Biochemist: The target, a Nesprin-2-like protein from Percomorphaceae, has this sequence: MLGVEDAVRDSELLLDSLSSAPSCNWRLDVDVQGRLERRWSLWHEFMKEHAHLEAWLRLAEEAVSPLYSAHVPYADAKEALKKFERLRREAGARLVQLDGLTQRNRTLAQMFQGVMRARLLTVTRESGRRWDDVNVRLEAVTGRLQMVLSPHDCSSMFMSVFNHLQLQWGSLLYGTFILGVT

The starting binder is a nanobody: QVQLVESGGGLVQAGGSLRLSCAVSGRYFSRYDVGWFRQAPGKEREFVAGIEGSDGSTYVADSAKGRFTISRDNAKNSVYLQMDSLKPEDTALYYCAATWVFLFSDDVKSDEFSYWGQGTQVTVSS

Predicted starting complex, target first:
Amino acid sequence: MLGVEDAVRDSELLLDSLSSAPSCNWRLDVDVQGRLERRWSLWHEFMKEHAHLEAWLRLAEEAVSPLYSAHVPYADAKEALKKFERLRREAGARLVQLDGLTQRNRTLAQMFQGVMRARLLTVTRESGRRWDDVNVRLEAVTGRLQMVLSPHDCSSMFMSVFNHLQLQWGSLLYGTFILGVT
Amino acid sequence: QVQLVESGGGLVQAGGSLRLSCAVSGRYFSRYDVGWFRQAPGKEREFVAGIEGSDGSTYVADSAKGRFTISRDNAKNSVYLQMDSLKPEDTALYYCAATWVFLFSDDVKSDEFSYWGQGTQVTVSS
Repeated sequence: MLGVEDAVRDSELLLDSLSSAPSCNWRLDVDVQGRLERRWSLWHEFMKEHAHLEAWLRLAEEAVSPLYSAHVPYADAKEALKKFERLRREAGARLVQLDGLTQRNRTLAQMFQGVMRARLLTVTRESGRRWDDVNVRLEAVTGRLQMVLSPHDCSSMFMSVFNHLQLQWGSLLYGTFILGVT
Repeated sequence: QVQLVESGGGLVQAGGSLRLSCAVSGRYFSRYDVGWFRQAPGKEREFVAGIEGSDGSTYVADSAKGRFTISRDNAKNSVYLQMDSLKPEDTALYYCAATWVFLFSDDVKSDEFSYWGQGTQVTVSS
């Protein structure tokens, strides 16, 4: 954390607190110091929880990367599906965490101004976008594996061979073609 | 896949009304903050109205206050912009946009939103 930015931020917090306070200065100074310490404590707890979420996101993004997920042989498809379904359950738990962080962000961001407010909003938006991307990839991979493993359709053997080739080669072509809107 | 599709644009006379719709695909529609932006030819995108995912609180930009209303229907995964008392200066390409968290204010910038629709044209004849 940069010392100059800290000093500017502390001054903005203090000025914001004083602008809403009555004229009893020494009692207001004690209240302002307490509120400043509380704002910092909430900020640190928020960023700590975000760091835990971001650590999970890095592992999840690696697990769903095209390099790791595109080359699942048919013989391993059942075990691969189990792994990705477990990861989907983990993603569900992280969504609950992200929902809580989003709610706290709205309250916490209103306590700050300028660069610190922007920083709070940015970290949650980026974590949210990353979670969205992981979830989309998980749904795509599990959907493909479920189709490959489905025994119920007379044409399923042909579709299983087609989907298997798509899992090995089509992720680059499908990714580019399907995501071309982005 | 988070996708947004706008509809409801068209040609209307000054003083008239239009209702724009934004269909948001995806299981988690209700978690996003959703905003409407517009862009007239040769101008930058301008925030029009927004609705918070958390509690449905709304904000309408000063240029549209009193004339435009934003609402949400979670059953249809849709956000609506009701535009009344339309003026020729409301002519623009209207975009729906979504993001995980935002604090709506007068200085809303488009780069704070993660997901965008393709837009629907609104033309108000004088």

Where does it sit?

Structural biologist: On a helical surface where the target's L95, L98, L121 and W131 lie among charged residues such as D99, R106, R117, R125 and D132. Numbering is sequential along each chain, without an antibody scheme. All structures and binding effects here are computed, not measured.

Biochemist: Take Y32N/T99R. The binder's Y32, in CDR1, hydrogen-bonds to the target's D132, while its T99, in CDR3, grazes R125. Is the effect enhancing, neutral or detrimental?

Structural biologist: Strongly detrimental, the predictions say, with no reliable pose. An arginine near the target's R125 might be repelled, but either replacement could be responsible.

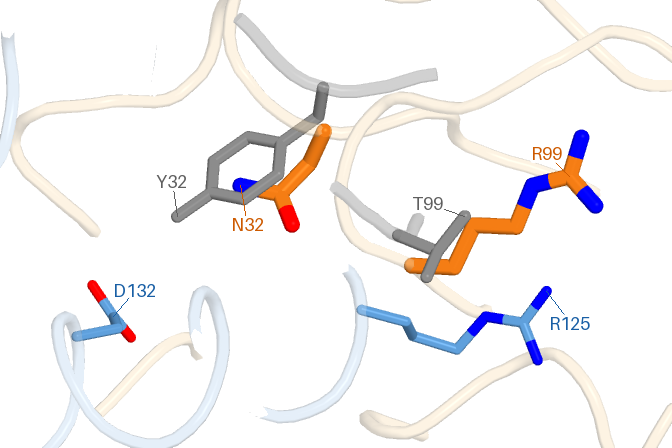
Y32N/T99R near the target's R125 and D132, with old side chains gray, new ones orange and target residues blue. These views use one predicted model apiece and draw its polar contacts as dashes; the discussion ignores those that don't recur across predictions.

Biochemist: In CDR3, V101 rests against the target's T102, R106, L121 and T124, its backbone bonding to R125. Y115 hydrogen-bonds to D132. Explain what V101A/Y115A does.

Structural biologist: It severely impairs predicted binding and leaves the pose uncertain. Alanine offers less packing surface and no side-chain hydrogen bond, so both losses may count.

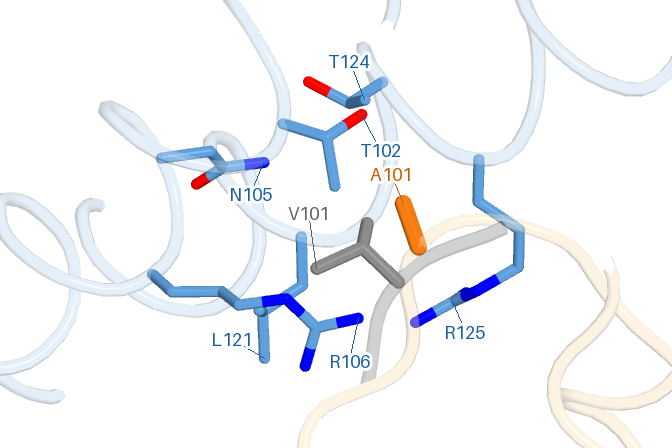
V101A with the target's T102, R106, L121 and T124.

Biochemist: Imagine V101E/Y115I at those same contacts. How would affinity compare?

Structural biologist: Its predicted affinity is far lower, again without a dependable pose. Glutamate may be costly to bury beside the target's L121, and isoleucine cannot hydrogen-bond to D132.

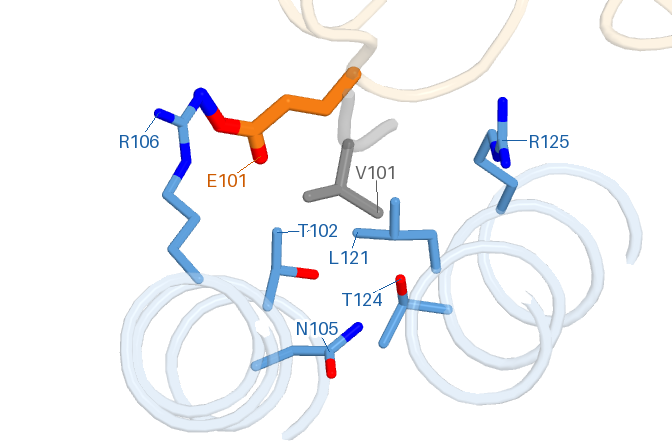
V101E with the target's T102, L121 and R125.

Biochemist: How would you describe the impact of R31E/T99K/F102L/L103I? Besides T99, this involves R31, which touches the target's L95 and pairs with D99; F102, whose backbone bonds to R106; and L103, which lies against A109, Q110 and L121.

Structural biologist: Very negative, most likely, and no convincing complex emerges. E31 and K99 could each face a like charge, though that is only an inference.

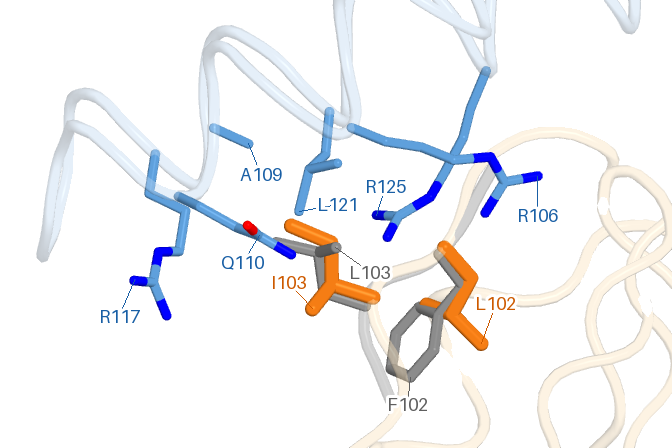
L103I and F102L laid onto the parent's pose, near the target's R106, A109 and L121.

Biochemist: Does R31V/Y32D/T99S/L103H weaken or strengthen binding? The old residues reach the target's D99, D132, R125 and the patch around A109, respectively.

Structural biologist: It greatly weakens binding in the model. H103 hydrogen-bonds to the target's N105, but V31 only brushes D99, D32 has no stable partner, and the binder's Y28 leaves L95 and W131. Lost CDR1 packing may outweigh the gains.

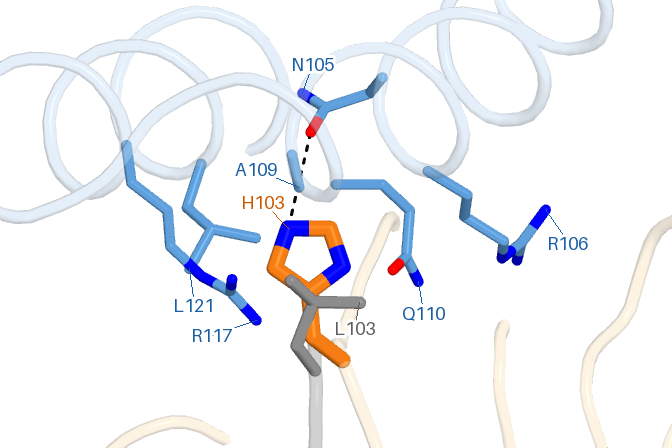
L103H with the target's N105, R106, A109 and L121.

Biochemist: Is R31Y/L103F/E112F/Y115S predicted to be an improvement? Along with the contacts of R31, L103 and Y115, it involves E112's salt bridge to the target's R125.

Structural biologist: No, a large step backward, with no trustworthy pose. The replacements remove the groups behind two salt bridges and change the D132 partner, so I cannot single one out.

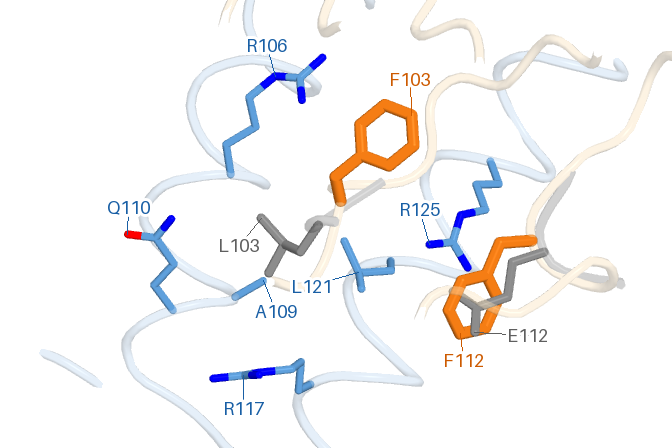
L103F and E112F laid onto the parent's pose, near the target's A109, L121 and R125.

Biochemist: Classify T99V/V101Y/L103F/D111E. T99 skims the target's R125, V101 and L103 both touch L121, and D111 has no lasting contact.

Structural biologist: Neutral, as computed. V99 packs against R125, Y101 keeps only T102, and F103 just reaches R125. The binder's D33 loses its salt bridge to R106, and W100 its hydrogen bonds to G128 and D132. The contacts don't explain why it holds level.

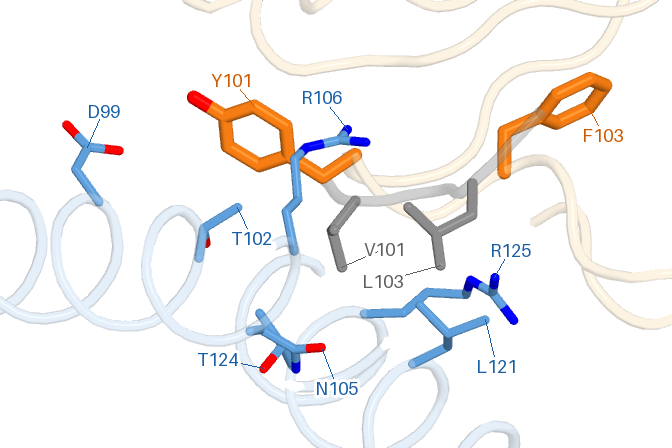
V101Y and L103F with the target's T102, L121 and R125.

Biochemist: What does R27H/Y28L/G53L/V101Y do? R27 pairs with the target's E139, Y28 covers L95 and W131, G53 in CDR2 has no regular partner, and V101 sits between T102 and L121.

Structural biologist: It leaves predicted binding about unchanged. Y101 keeps valine's contacts and adds hydrogen bonds to the target's N105 and the R106 backbone. However, H27 loses E139, L28 loses L95, and L103 leaves A109 and Q110. Gains and losses may cancel.

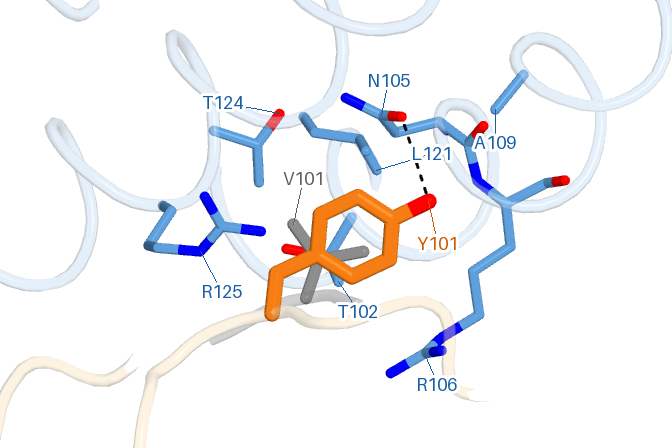
V101Y with the target's N105, R106, L121 and T124.

Biochemist: Suppose only R31K, where arginine touches the target's L95 and pairs with D99. How does affinity compare?

Structural biologist: It is expected to be comparable. Lysine gives up L95 but keeps the salt bridge, so it seems an adequate substitute. The parent sequence is still the starting one.

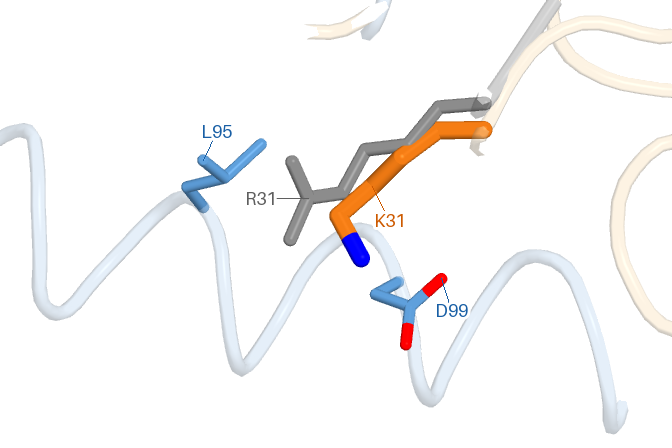
R31K with the target's L95 and D99.

Biochemist: What is the impact of Y115D alone, at the hydrogen bond to the target's D132?

Structural biologist: Strongly negative, most likely, and the model settles on no pose. Aspartate is short, normally cannot donate that bond, and would face another acid. This position could account for the earlier designs that changed it.

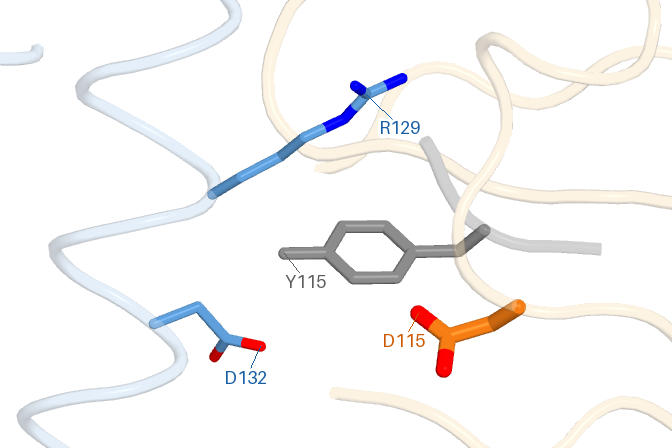
Y115D with the target's R129 and D132.

Biochemist: Does V101A by itself weaken or strengthen binding, given valine's packing against the target's T102, R106, L121 and T124?

Structural biologist: It weakens predicted binding, though less than with Y115A alongside. Alanine packs only against R125. The binder's L103 also slips off A109 and Q110, and E112 loses its salt bridge, suggesting that bulk at 101 helps seat the loop.

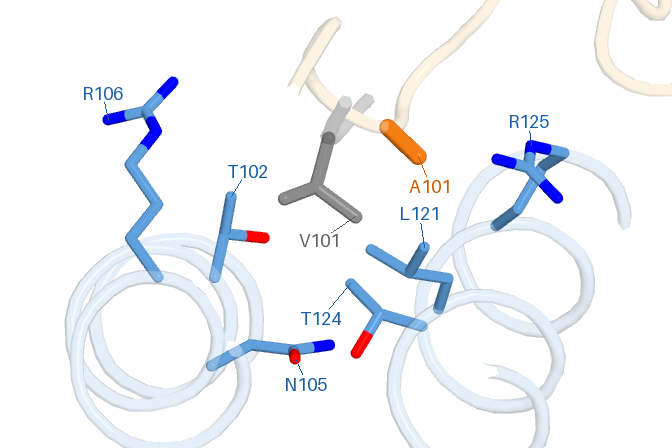
V101A with the target's T102, L121, T124 and R125.

Biochemist: Would R31M/Y32L/E52Q/L103D be an improvement? R31 pairs with the target's D99, Y32 bonds to D132, E52 in CDR2 grazes R106, and L103 meets A109, Q110 and L121.

Structural biologist: Yes, a predicted improvement, and it becomes the parent sequence. M31 packs against the target's L95, L98 and D99, Q52 hydrogen-bonds to R106, and D103 forms a salt bridge with R117, as does the binder's D106. L32 makes no stable contact. None earns the credit alone, but the old bonds from 31 and 32 appear dispensable here.

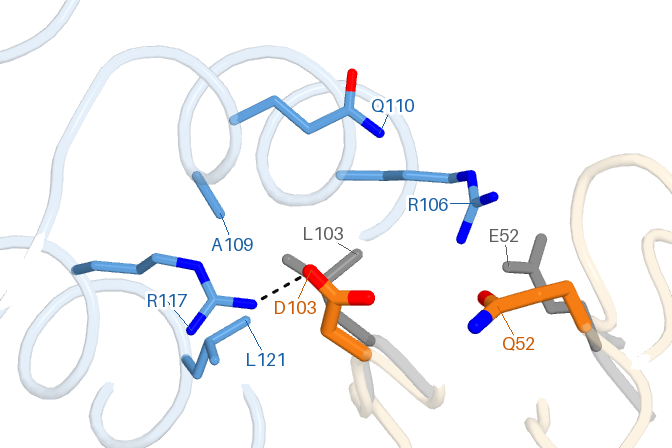
L103D and E52Q with the target's R106 and R117.

Biochemist: Classify D103F, which replaces that aspartate paired with the target's R117.

Structural biologist: Enhancing, by prediction, so it is carried forward. The ring spans the target's A109, Q110, R117 and L121. The binder's D106 loses R117, but W100 gains W131 and E112 pairs with R125. Covering this patch, including arginine's aliphatic stem, seems worth more than exposed salt bridges.

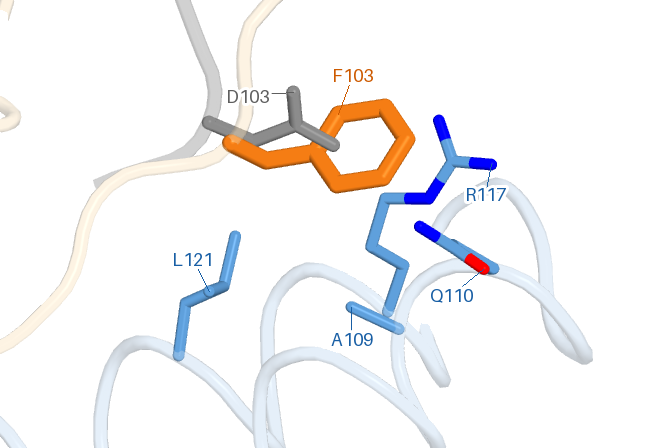
D103F with the target's A109, Q110, R117 and L121.

Biochemist: Explain what Y28I/M31L/F103Y/Y115T does. Y28 touches the target's L95 and W131, both it and Y115 bond to D132, M31 lies on L95 and D99, and F103 covers the patch just described.

Structural biologist: It greatly impairs modelled binding. I28 and L31 retain the packing, but both tyrosine bonds to D132 vanish, and Y103 keeps only Q110 and R117. Y115T is a suspect, although it isn't isolated.

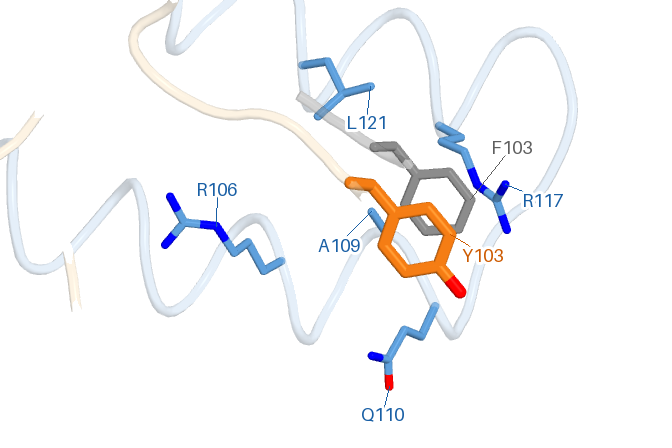
F103Y with the target's A109, Q110, R117 and L121.

Biochemist: Imagine the parent sequence with only Y115R, again at the bond to the target's D132. How does it compare?

Structural biologist: Far lower predicted affinity, with no credible pose. Arginine could in principle pair with D132, but the target's R129 is nearby. Since both charges fare poorly, tyrosine's shape and well-placed hydroxyl probably matter.

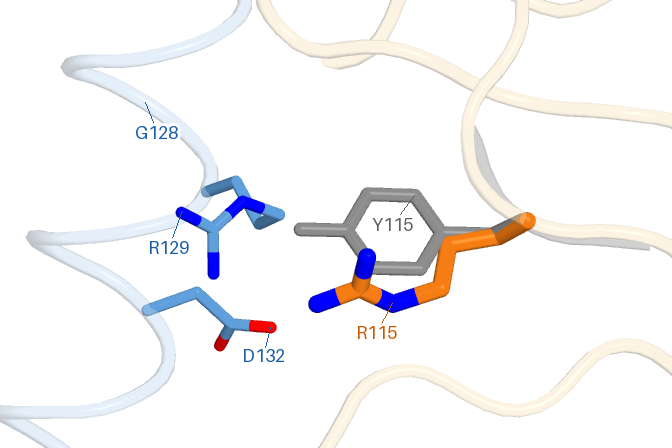
Y115R laid onto the parent's pose, near the target's G128, R129 and D132.

Biochemist: How would you describe the impact of Q52E/F104P? Q52 now rests against the target's R106, and F104 has no consistent contact.

Structural biologist: Positive, most likely, and this becomes the parent sequence. The restored E52 forms a salt bridge with R106, although V101 and E112 lose backbone bonds to R125. P104 has no stable partner but might stiffen CDR3. Either replacement could supply the gain.

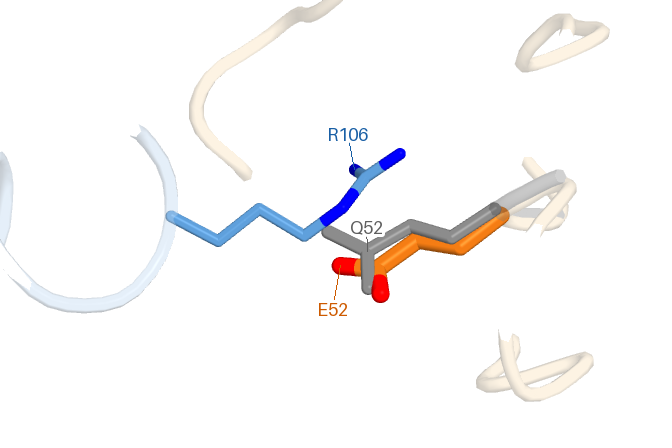
Q52E with the target's R106.

Biochemist: Does R27Y/D33E/F103I/Y115G weaken or strengthen binding? R27 has no firm partner now, D33 pairs with the target's R106, F103 spans A109 to L121, and Y115 bonds to D132.

Structural biologist: It sharply weakens computed binding, and the pose shifts. Y27 reaches the target's R88 and E139, I103 moves to N105, L121 and T124, and E33 keeps R106 but nears the like charge of D99. G115 loses D132, while the binder's W100 leaves L98 and G128. The new contacts apparently cannot make up for these losses.

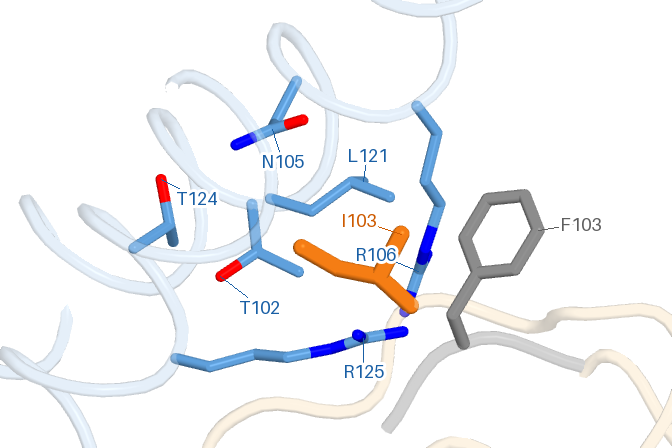
F103I with the target's N105, L121 and T124, the old binder laid onto the new pose.

Biochemist: Is M31R/V101A predicted to improve on the parent sequence? M31 touches the target's L95 and D99, and V101 touches N105, L121 and T124.

Structural biologist: No, a step backward. R31 regains the D99 salt bridge, but A101 keeps only T124, and the binder's W100 loses W131. That fits the predicted cost of V101A alone, though arginine's share is unknown.

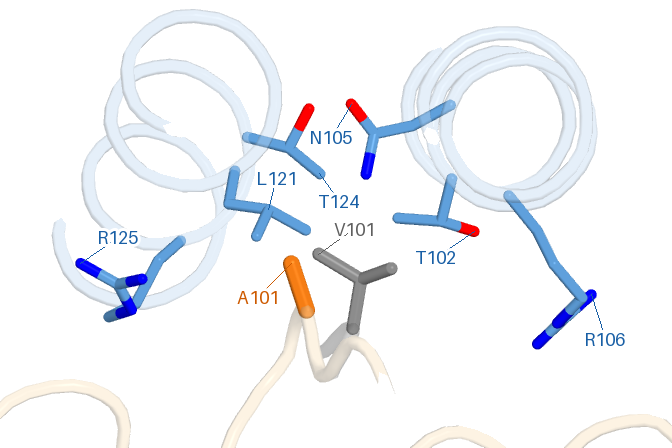
V101A with the target's N105, L121 and T124.

Biochemist: Which design comes out best overall?

Structural biologist: The one carrying R31M/Y32L/L103F/F104P relative to the start, with E52 restored. It has a confidently modelled interface and far better predicted binding than the start: QVQLVESGGGLVQAGGSLRLSCAVSGRYFSMLDVGWFRQAPGKEREFVAGIEGSDGSTYVADSAKGRFTISRDNAKNSVYLQMDSLKPEDTALYYCAATWVFFPSDDVKSDEFSYWGQGTQVTVSS

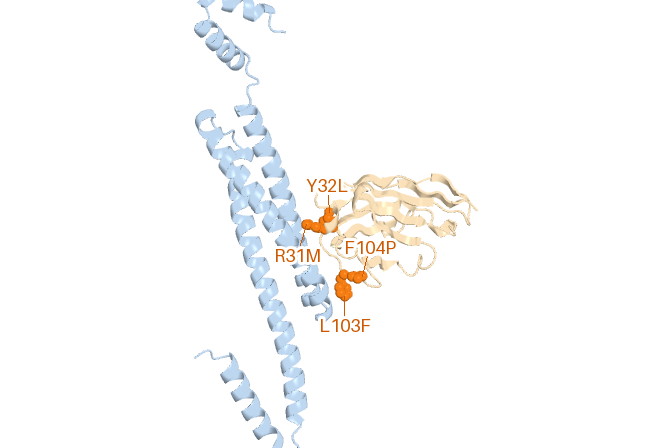
The final complex, with the target pale blue, the binder pale orange and side chains that differ from the start as orange spheres.

Biochemist: So what does this target want from a binder?

Structural biologist: The predictions favor nonpolar packing supported by well-placed polar groups. The binder's Y28, M31 and W100 gather around the target's L95, with Y28 and W100 also reaching W131. W100 is never replaced, so its importance is inferred from contacts. Position 101 needs more bulk than alanine against L121 and T124: valine serves, and tyrosine is tolerated in combination. At 103, phenylalanine is favored over aspartate for covering A109, Q110, R117 and L121.

On the polar side, the best design sets the acids D33 and E52 against the target's R106, S54 against Q103, and tyrosines 28 and 115 against D132. Above all, the predictions favor keeping Y115, since every design that replaces it fares far worse. They argue against shrinking V101, against giving up broad packing for a salt bridge at 103 and, more tentatively, against placing like charges beside the target's D99 or R125.